# Side-chain edits in an antibody Fv designed against porphobilinogen deaminase

The target was porphobilinogen deaminase from Gammaproteobacteria.

Target sequence: MDDQRVRALLAPLNHHETATRIFCERAMNNRLQGGCQVPIGSYSELQGDQIWLRALVGEPDGSKMVRGEITGPAIDGEALGTQLAEQLLADGAKEILDELYGNA

Starting Fv, numbered sequentially along each chain: VH: QVQLQESGPGLVKPSETLSVTCTVSGGEINSPINYWGWIRQPPGKGLEWIGSISHSGKTDYNPSLKSRVTISVDTSKNQFSLKLSSVTAADTAVYYCARENHIVIKSRGGRVLLFSDHWGQGTLVTVSS VL: DIQMTQSPSTLSASVGDSVTITCRASQSIKDNIAWYQQKPGKAPKLLIYKNKIERSGVPSRFSGSGSGTEFTLTISSLQPDDFATYYCQQIRKLPVTFGQGTKLEIK

Co-folded model of the target and the binder:
Amino acid sequence: MDDQRVRALLAPLNHHETATRIFCERAMNNRLQGGCQVPIGSYSELQGDQIWLRALVGEPDGSKMVRGEITGPAIDGEALGTQLAEQLLADGAKEILDELYGNA
Amino acid sequence: QVQLQESGPGLVKPSETLSVTCTVSGGEINSPINYWGWIRQPPGKGLEWIGSISHSGKTDYNPSLKSRVTISVDTSKNQFSLKLSSVTAADTAVYYCARENHIVIKSRGGRVLLFSDHWGQGTLVTVSS
Amino acid sequence: DIQMTQSPSTLSASVGDSVTITCRASQSIKDNIAWYQQKPGKAPKLLIYKNKIERSGVPSRFSGSGSGTEFTLTISSLQPDDFATYYCQQIRKLPVTFGQGTKLEIK
């Protein structure tokens, strides 16, 4: 999805906190996914000048899950989202996602 | 914008307890995502991490100082404090407080990664007779 | 404990130069390194964490690279404001530890 188009759609709403959270969560999801229908959950909160991103990657039947979180400056939210995704992949999520895509 | 300010006596006698307090403004210490740390720097030398305290009061200490260090939090005053007992001249340093951020994968059990994104200005504590 | 060794201890350079500061970890820390800038009488300032995340507001001429046990901070096109002491920090495991510092001097 074109990042510039999403930013343009959010600008008229003038909801800076909502946009910050959306771009952080989207960056995390984009780094994890090559396609759709993946059991990935992400949720962020803003607290002062920080963002708190929590996420999980699991198999559809719930038999395997990898969970994680990251905190950091809210203005760095997209990079923090990408970093949490990379850490999840390194610590078990890659195997889960490979099974899902490899069995399709 | 969070700001951190150290305060405490600038001179401590050998064998006594060094005490420094960090006052936080523009943010809350009792935030569920924050860790709060102490770092020191002897004059003209490098940085040494002393320890951290979580929002829930859980502490982690540098093993090199663990027998002498206590970190505590007073949420009603939005402050956290460092006490270092039985000091010697080697404990002379600028003492910094800092806000810490983390990355953790929960299946691996607990806090893994720390970095400090906001620091106080530091306060020099001299240990001298 | 993981030891961090910085080189060089002192680096002289002119405005406009590009410089590289190296940090070596005593064991693999993957990408778990942070870089700080410190000016005399001031607290350290975070520049880069997780090797590649430049904190917002840090000029793009600062960049981190490396992995495993060897890391570099590169500062291209030095500005007068860049003359300071730089520290690396491993953030892989407790106790988090710093390199001994690299003083970047004007000349």

Every structure and binding effect described here was predicted by computation, and none was measured.

## Step 1. Heavy I33F

With heavy I33F, the binder was expected to bind about as tightly as the starting design, which remained the baseline. In CDR-H1, Ile33 had rested against target Gln47, Gln50, Trp52 and Thr71. The larger phenylalanine also reached target Glu45, Leu46 and Ile51, and met Thr71 through a backbone hydrogen bond instead. The wider footprint brought no clear benefit.

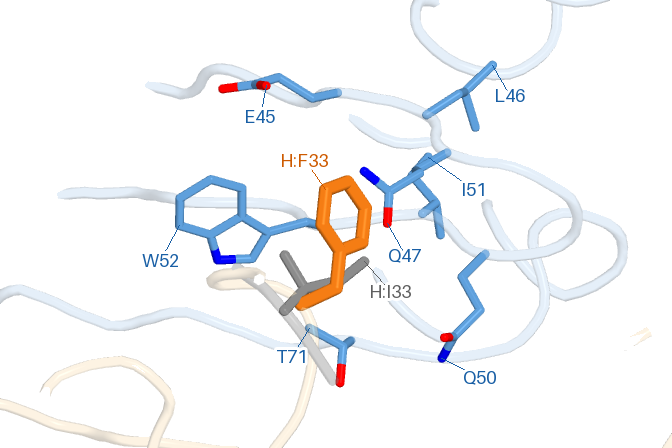
Heavy I33F beside target Gln47, Gln50, Trp52 and Thr71, with the old side chain gray, the new one orange and target residues blue. Each close-up shows one of several predicted models, with close polar atoms joined by dashes; the discussion ignores those that don't recur across predictions.

## Step 2. Heavy H102Q

Compared with the baseline, the binder carrying heavy H102Q showed a loss of predicted affinity and was set aside. Glutamine preserved the backbone hydrogen bonds between this CDR-H3 position and target Thr71, but not the histidine's packing against that residue. Heavy Arg108 also lost its salt bridge to target Asp91. A flat ring may cover this strand better than a flexible amide.

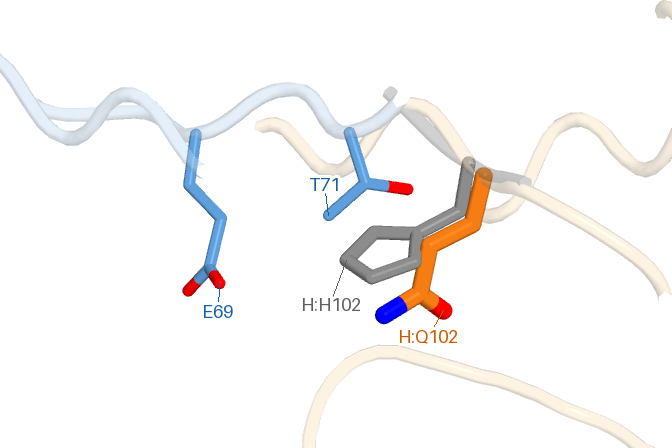
Heavy H102Q with target Glu69 and Thr71.

## Step 3. Heavy V104H + heavy I105E + light Y49S

Placed in the baseline, heavy V104H + heavy I105E + light Y49S seemed highly unfavorable to predicted binding and was discarded. Heavy Val104 had paired its backbone with target Glu69, heavy Ile105 had lain against target Gln87, Leu88 and Asp91, and light Tyr49 had contacted target Asp76 and Leu80. The variant could not be positioned reliably on the target. A glutamate near target Asp91 might be repelled, but no single edit could be blamed.

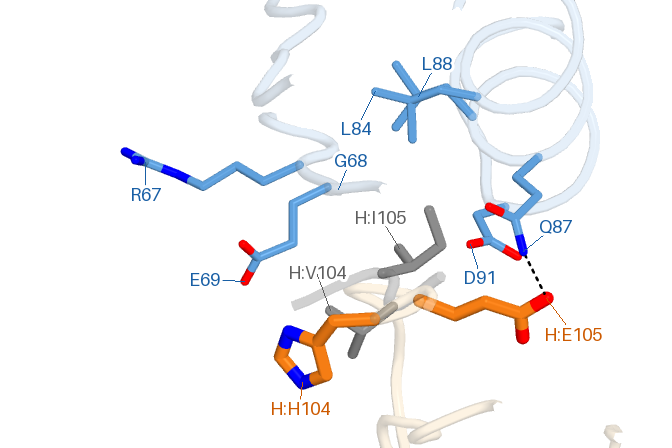
Heavy V104H + I105E with target Glu69, Gln87, Leu88 and Asp91.

## Step 4. Heavy I103H

With heavy I103H, the binder was expected to bind far less tightly, so isoleucine stayed. Heavy Ile103 had touched both Ile70 on a target strand and Gln87 on a target helix. No dependable complex emerged for the variant, although a polar ring plausibly suited this space less well than a branched hydrocarbon.

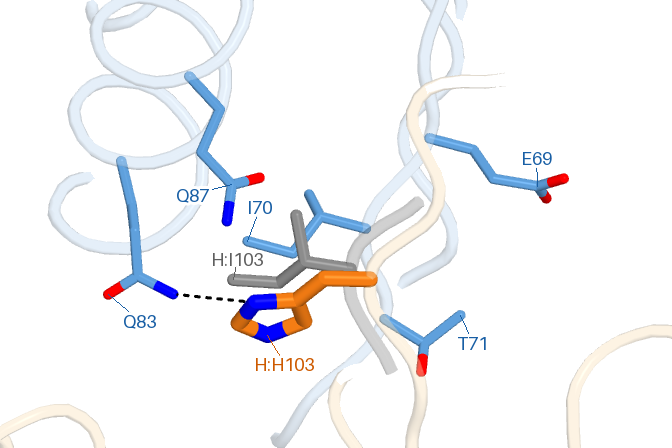
Heavy I103H with target Ile70, Gln83 and Gln87.

## Step 5. Heavy I105Y

Relative to the baseline, the binder carrying heavy I105Y lost predicted affinity and was not kept. Isoleucine had contacted target Gln87, Leu88 and Asp91, whereas tyrosine retained only Gln87. Heavy Arg108 also lost its packing and salt bridge with target Asp91. The long aromatic side chain probably fitted poorly against the helix.

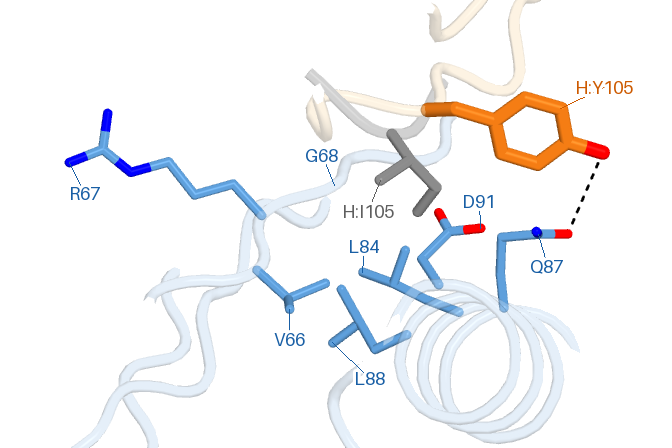
Heavy I105Y with target Gln87, Leu88 and Asp91.

## Step 6. Heavy V104R

Heavy V104R appeared favorable to binding in the prediction, and this variant became the baseline. Arginine kept valine's backbone hydrogen bond with target Glu69 and added packing against the same residue. A long, positive side chain is a plausible partner for a glutamate, although no salt bridge was seen.

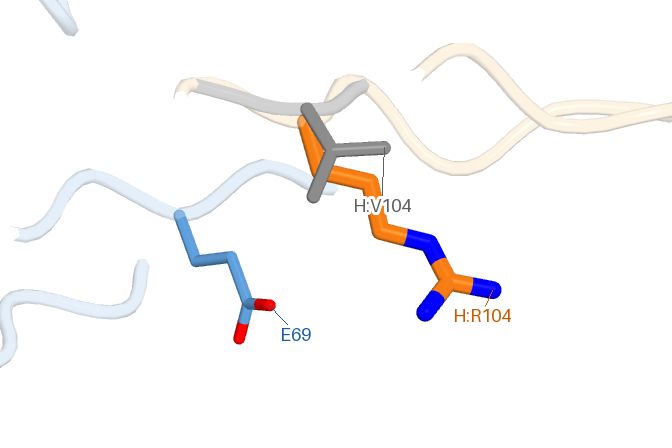
Heavy V104R with target Glu69.

## Step 7. Light Y49N

With light Y49N, the binder was expected to bind about as tightly, and the baseline stood. This framework tyrosine had leaned on target Pro73 and Leu80 and hydrogen-bonded to Asp76, while asparagine bonded to target Gln83 instead. New hydrogen bonds to the target from light Lys30, Asn32 and Ser56 may have offset the missing ring.

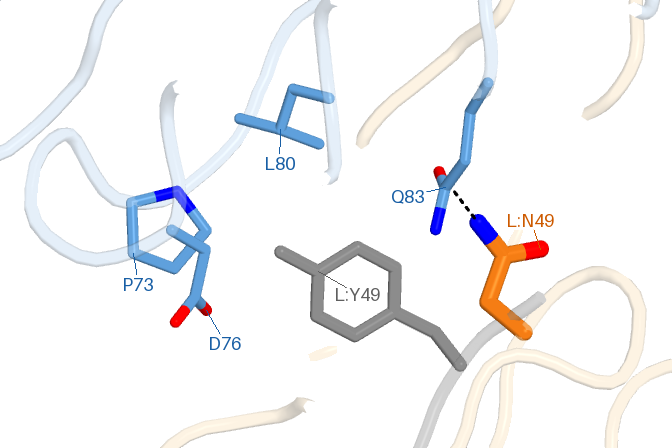
Light Y49N with target Pro73, Asp76, Leu80 and Gln83.

## Step 8. Heavy I33F + H102F

Against the baseline, the binder carrying heavy I33F + H102F showed lower computed affinity and was dropped. Heavy Phe33 again spread toward target Glu45, Leu46 and Ile51. Heavy Phe102 kept the backbone bonds to target Thr71 and gained packing there, but gave up histidine's hydrogen bond to target Glu69. This step alone could not apportion the loss.

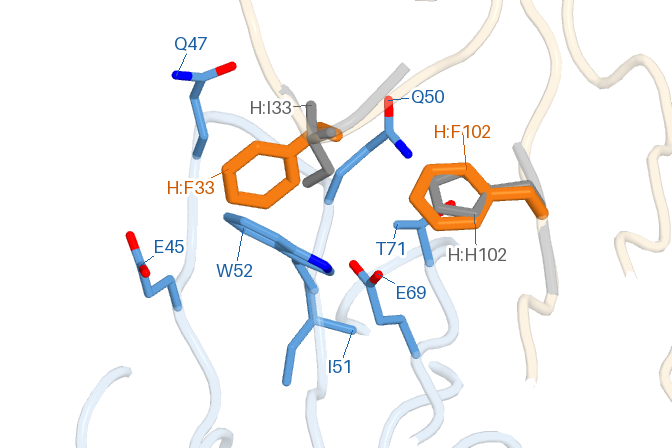
Heavy I33F + H102F with target Gln47, Trp52, Glu69 and Thr71.

## Step 9. Heavy I33F

Placed alone in the baseline, heavy I33F seemed strongly unfavorable to modelled binding and was not adopted. Phenylalanine made the same broad contacts as in step 1, where it had been neutral. The two backgrounds differed only by heavy V104R, and the contacts did not explain the discrepancy.

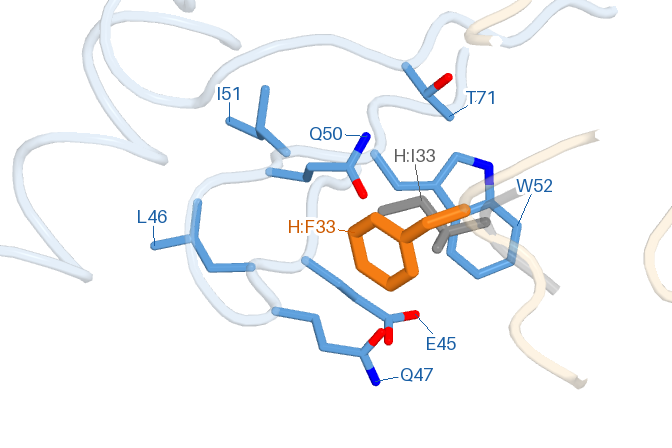
Heavy I33F with target Glu45, Leu46, Gln47, Gln50, Ile51, Trp52 and Thr71.

## Step 10. Heavy S31R + N101R

With heavy S31R + N101R, the binder was expected to bind much less tightly, and neither edit was retained. Heavy Ser31 had hydrogen-bonded to target Gln47, and heavy Asn101 to target Gln50, Thr71 and the Gly72 backbone. The variant's placement was too uncertain to interpret. Arginine may have been too long for these close polar contacts at either position or both.

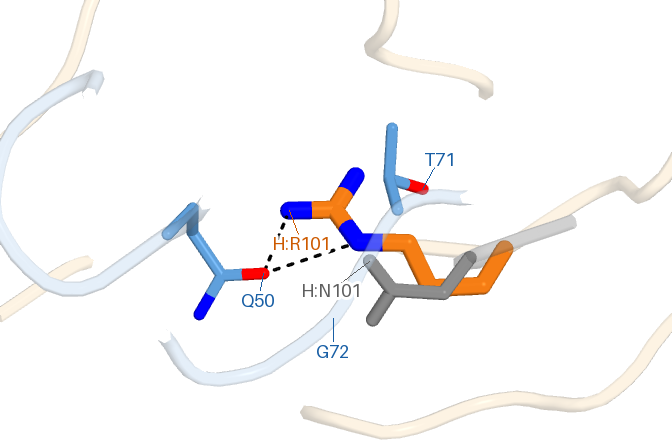
Heavy N101R with target Gln50, Thr71 and Gly72.

## Step 11. Heavy N101S

Compared with the baseline, the binder carrying heavy N101S showed a large loss of predicted affinity and was rejected. Serine only grazed target Gln50, Thr71 and Gly72, and a new hydrogen bond from heavy His102 to target Thr71 did not compensate. Asparagine's amide, which both donates and accepts hydrogen bonds, apparently had the reach needed to link these residues.

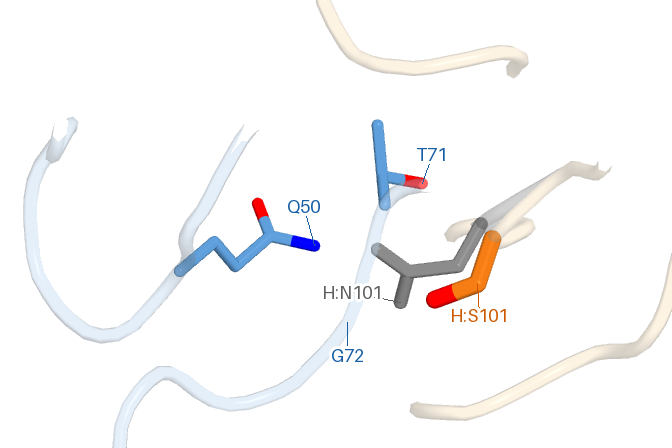
Heavy N101S with target Gln50, Thr71 and Gly72.

## Step 12. Heavy R111K + L113S

Heavy R111K + L113S seemed inconsequential for predicted binding, leaving the baseline unchanged. In CDR-H3, Arg111 had made no persistent target contact and Leu113 had only brushed target Gln87. Neither replacement engaged the target steadily, which may explain the tolerance. Light Asn32 gained a hydrogen bond to target Gln87, and light Arg92 a salt bridge to target Asp91, without net benefit.

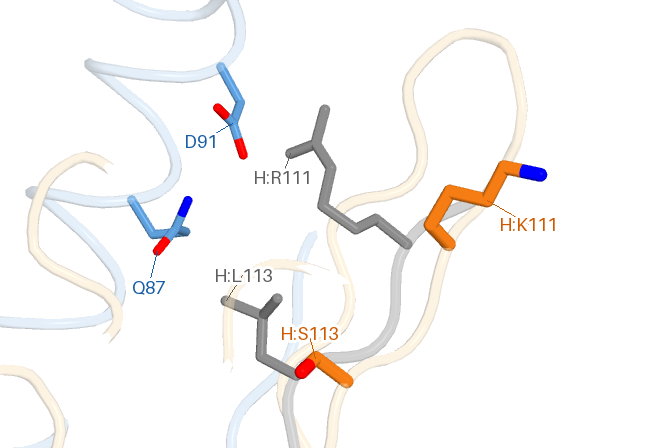
Heavy R111K + L113S with target Gln87 and Asp91.

## Step 13. Heavy H102F

With heavy H102F, the binder was expected to bind roughly as tightly, and the baseline kept its histidine. Phenylalanine exchanged the hydrogen bond to target Glu69 for packing against target Thr71, with the backbone bonds intact. Taken with the glutamine of step 2, this suggested that a ring mattered more here than polarity.

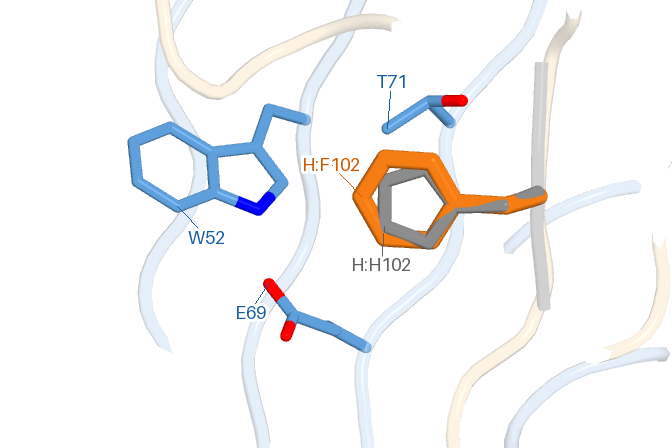
Heavy H102F with target Trp52, Glu69 and Thr71.

## Step 14. Heavy S31A + heavy I105V + light Y49S

Relative to the baseline, the binder carrying heavy S31A + heavy I105V + light Y49S lost computed affinity and was set aside. Heavy Ala31 lacked serine's hydrogen bond to target Gln47, while heavy Val105 kept isoleucine's helix partners. Light Ser49 traded target Pro73, Asp76 and Leu80 for a hydrogen bond to Gln83. Other light-chain contacts formed, but heavy Arg99 lost its hydrogen bond to target Gln50. Any of the shortened side chains could have contributed.

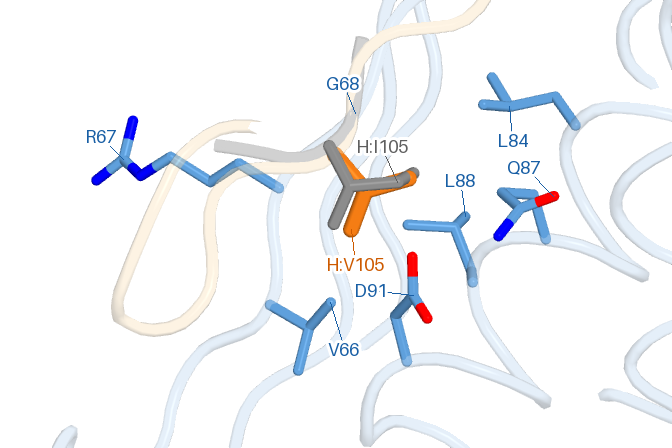
Heavy I105V with target Gln87, Leu88 and Asp91.

## Step 15. Heavy K106Y + light K30R

Placed in the baseline, heavy K106Y + light K30R appeared favorable to predicted binding, and both edits were carried forward. Heavy Tyr106 preserved lysine's backbone bond and packing with target Arg67, extended over Gly68 and Glu69, and hydrogen-bonded to Glu69. In CDR-L1, Lys30 had scarcely reached target Ala90, whereas arginine formed a salt bridge with target Asp91. Either edit, or both, could have supplied the gain.

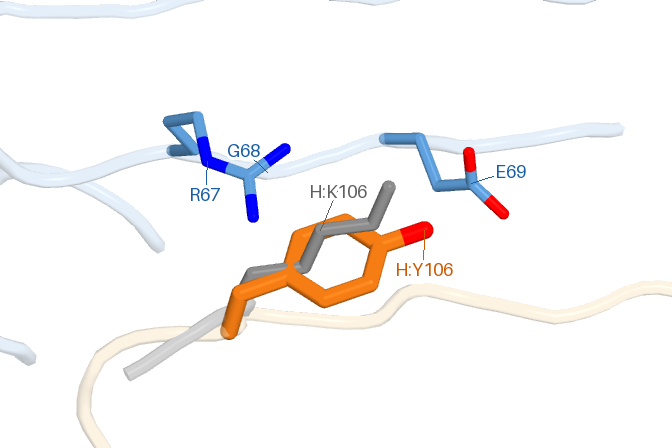
Heavy K106Y with target Arg67, Gly68 and Glu69.

## Step 16. Heavy I33F + V112L

With heavy I33F + V112L, the binder was expected to bind about as tightly as the baseline, which was retained. Heavy Phe33 again added contacts with target Glu45, Leu46, Ile51 and Thr71, while heavy Asn101 lost its bond to the target Gly72 backbone, perhaps cancelling any benefit. Neither valine nor leucine at heavy position 112 made lasting contact.

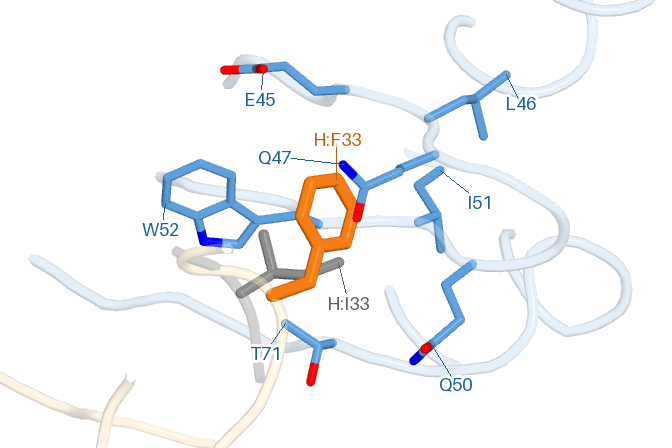
Heavy I33F with target Glu45, Gln47, Gln50, Trp52 and Thr71.

## Step 17. Heavy Y106T + light R55I

Compared with the baseline, the binder carrying heavy Y106T + light R55I showed essentially unchanged predicted affinity and was not adopted. Threonine kept the backbone bond to target Arg67 and packing against Glu69, but lost tyrosine's other contacts. In CDR-L2, Ile55 only skimmed target Pro73, on which arginine had rested. Unless the edits offset each other, the ring of heavy Tyr106 was dispensable.

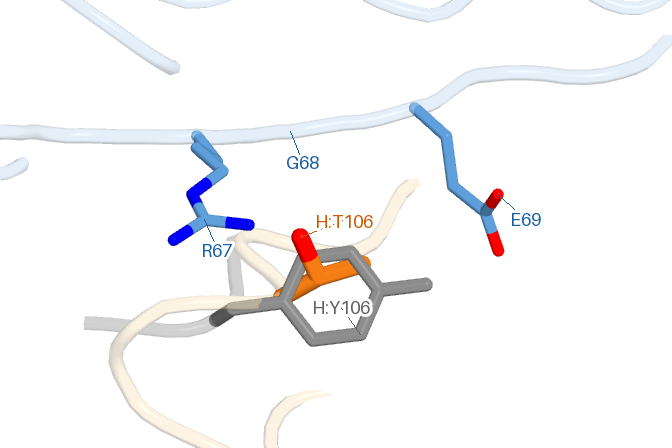
Heavy Y106T with target Arg67, Gly68 and Glu69.

## Step 18. Heavy I33F + H102F + F115W

Heavy I33F + H102F + F115W seemed favorable to modelled binding, and all three edits entered the baseline. Heavy Phe33 made its usual broad contacts, and heavy Phe102 kept histidine's contacts except the hydrogen bond to target Glu69. Heavy Trp115, like the phenylalanine before it, made only glancing contact with target Thr71, now also brushing Ile70.

Elsewhere, heavy Arg104, Arg111 and Leu113 gained packing against target Glu69, Asp91 and Gln87, respectively. Heavy Arg99 lost its polar bonds to target Asp49 and Gln50, and heavy Asn101 its hydrogen bond to target Thr71. The rings may together have resettled CDR-H3, but F115W was never tested alone and the baseline had changed since step 8, so no single edit could be credited.

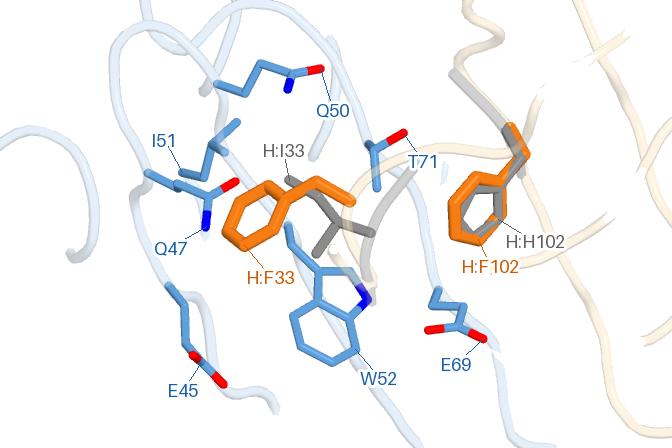
Heavy I33F + H102F with target Gln47, Gln50, Trp52, Glu69 and Thr71.

## The resulting design

The best design carried heavy I33F + H102F + V104R + K106Y + F115W and light K30R. It was predicted to bind far better than the starting Fv, and its interface was modelled with confidence.

Final sequence: VH: QVQLQESGPGLVKPSETLSVTCTVSGGEINSPFNYWGWIRQPPGKGLEWIGSISHSGKTDYNPSLKSRVTISVDTSKNQFSLKLSSVTAADTAVYYCARENFIRIYSRGGRVLLWSDHWGQGTLVTVSS VL: DIQMTQSPSTLSASVGDSVTITCRASQSIRDNIAWYQQKPGKAPKLLIYKNKIERSGVPSRFSGSGSGTEFTLTISSLQPDDFATYYCQQIRKLPVTFGQGTKLEIK

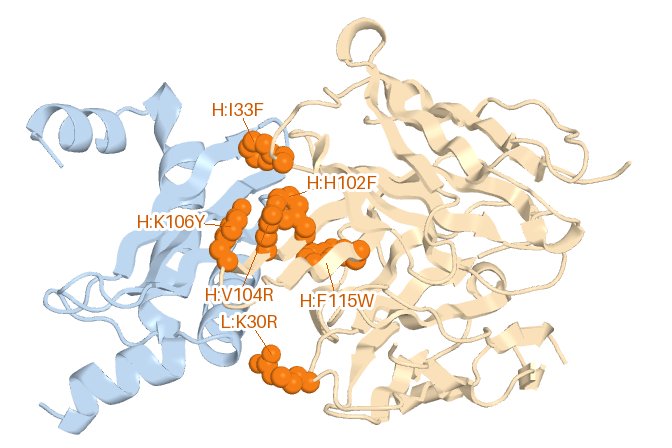
The whole final complex, with the target pale blue, the binder pale orange and side chains that differ from the start as orange spheres.

## What the predictions favored

The predictions favored a CDR-H3 whose backbone at heavy positions 102, 104 and 106 paired with target Thr71, Glu69 and Arg67. Along this stretch they preferred asparagine at 101, a ring at 102, arginine at 104 beside the target glutamate, and isoleucines at 103 and 105 facing the helix around target Gln87. Heavy position 106 accepted tyrosine or threonine.

On the flanks, heavy Ser31 and Asn34 hydrogen-bonded to target Gln47 and Gln50, and a hydrophobic residue at heavy 33 covered target Trp52. Light Tyr49, Lys50 and Ile53 met the target between Asp76 and Gln83, although asparagine could replace the tyrosine. Light Arg30 belonged to a favorable pair, but its salt bridge was absent from the final model, where heavy Arg111 partnered target Asp91.

The predictions argued against shortening heavy Asn101, and against glutamine at heavy 102, histidine at 103 or tyrosine at 105. Arginine at heavy 101 and glutamate at 105 were also suspect, though tested only alongside other edits. Added contacts alone were a poor guide: heavy Phe33 touched the same target residues whether predicted affinity fell, held or rose, so it had to be judged afresh in each background.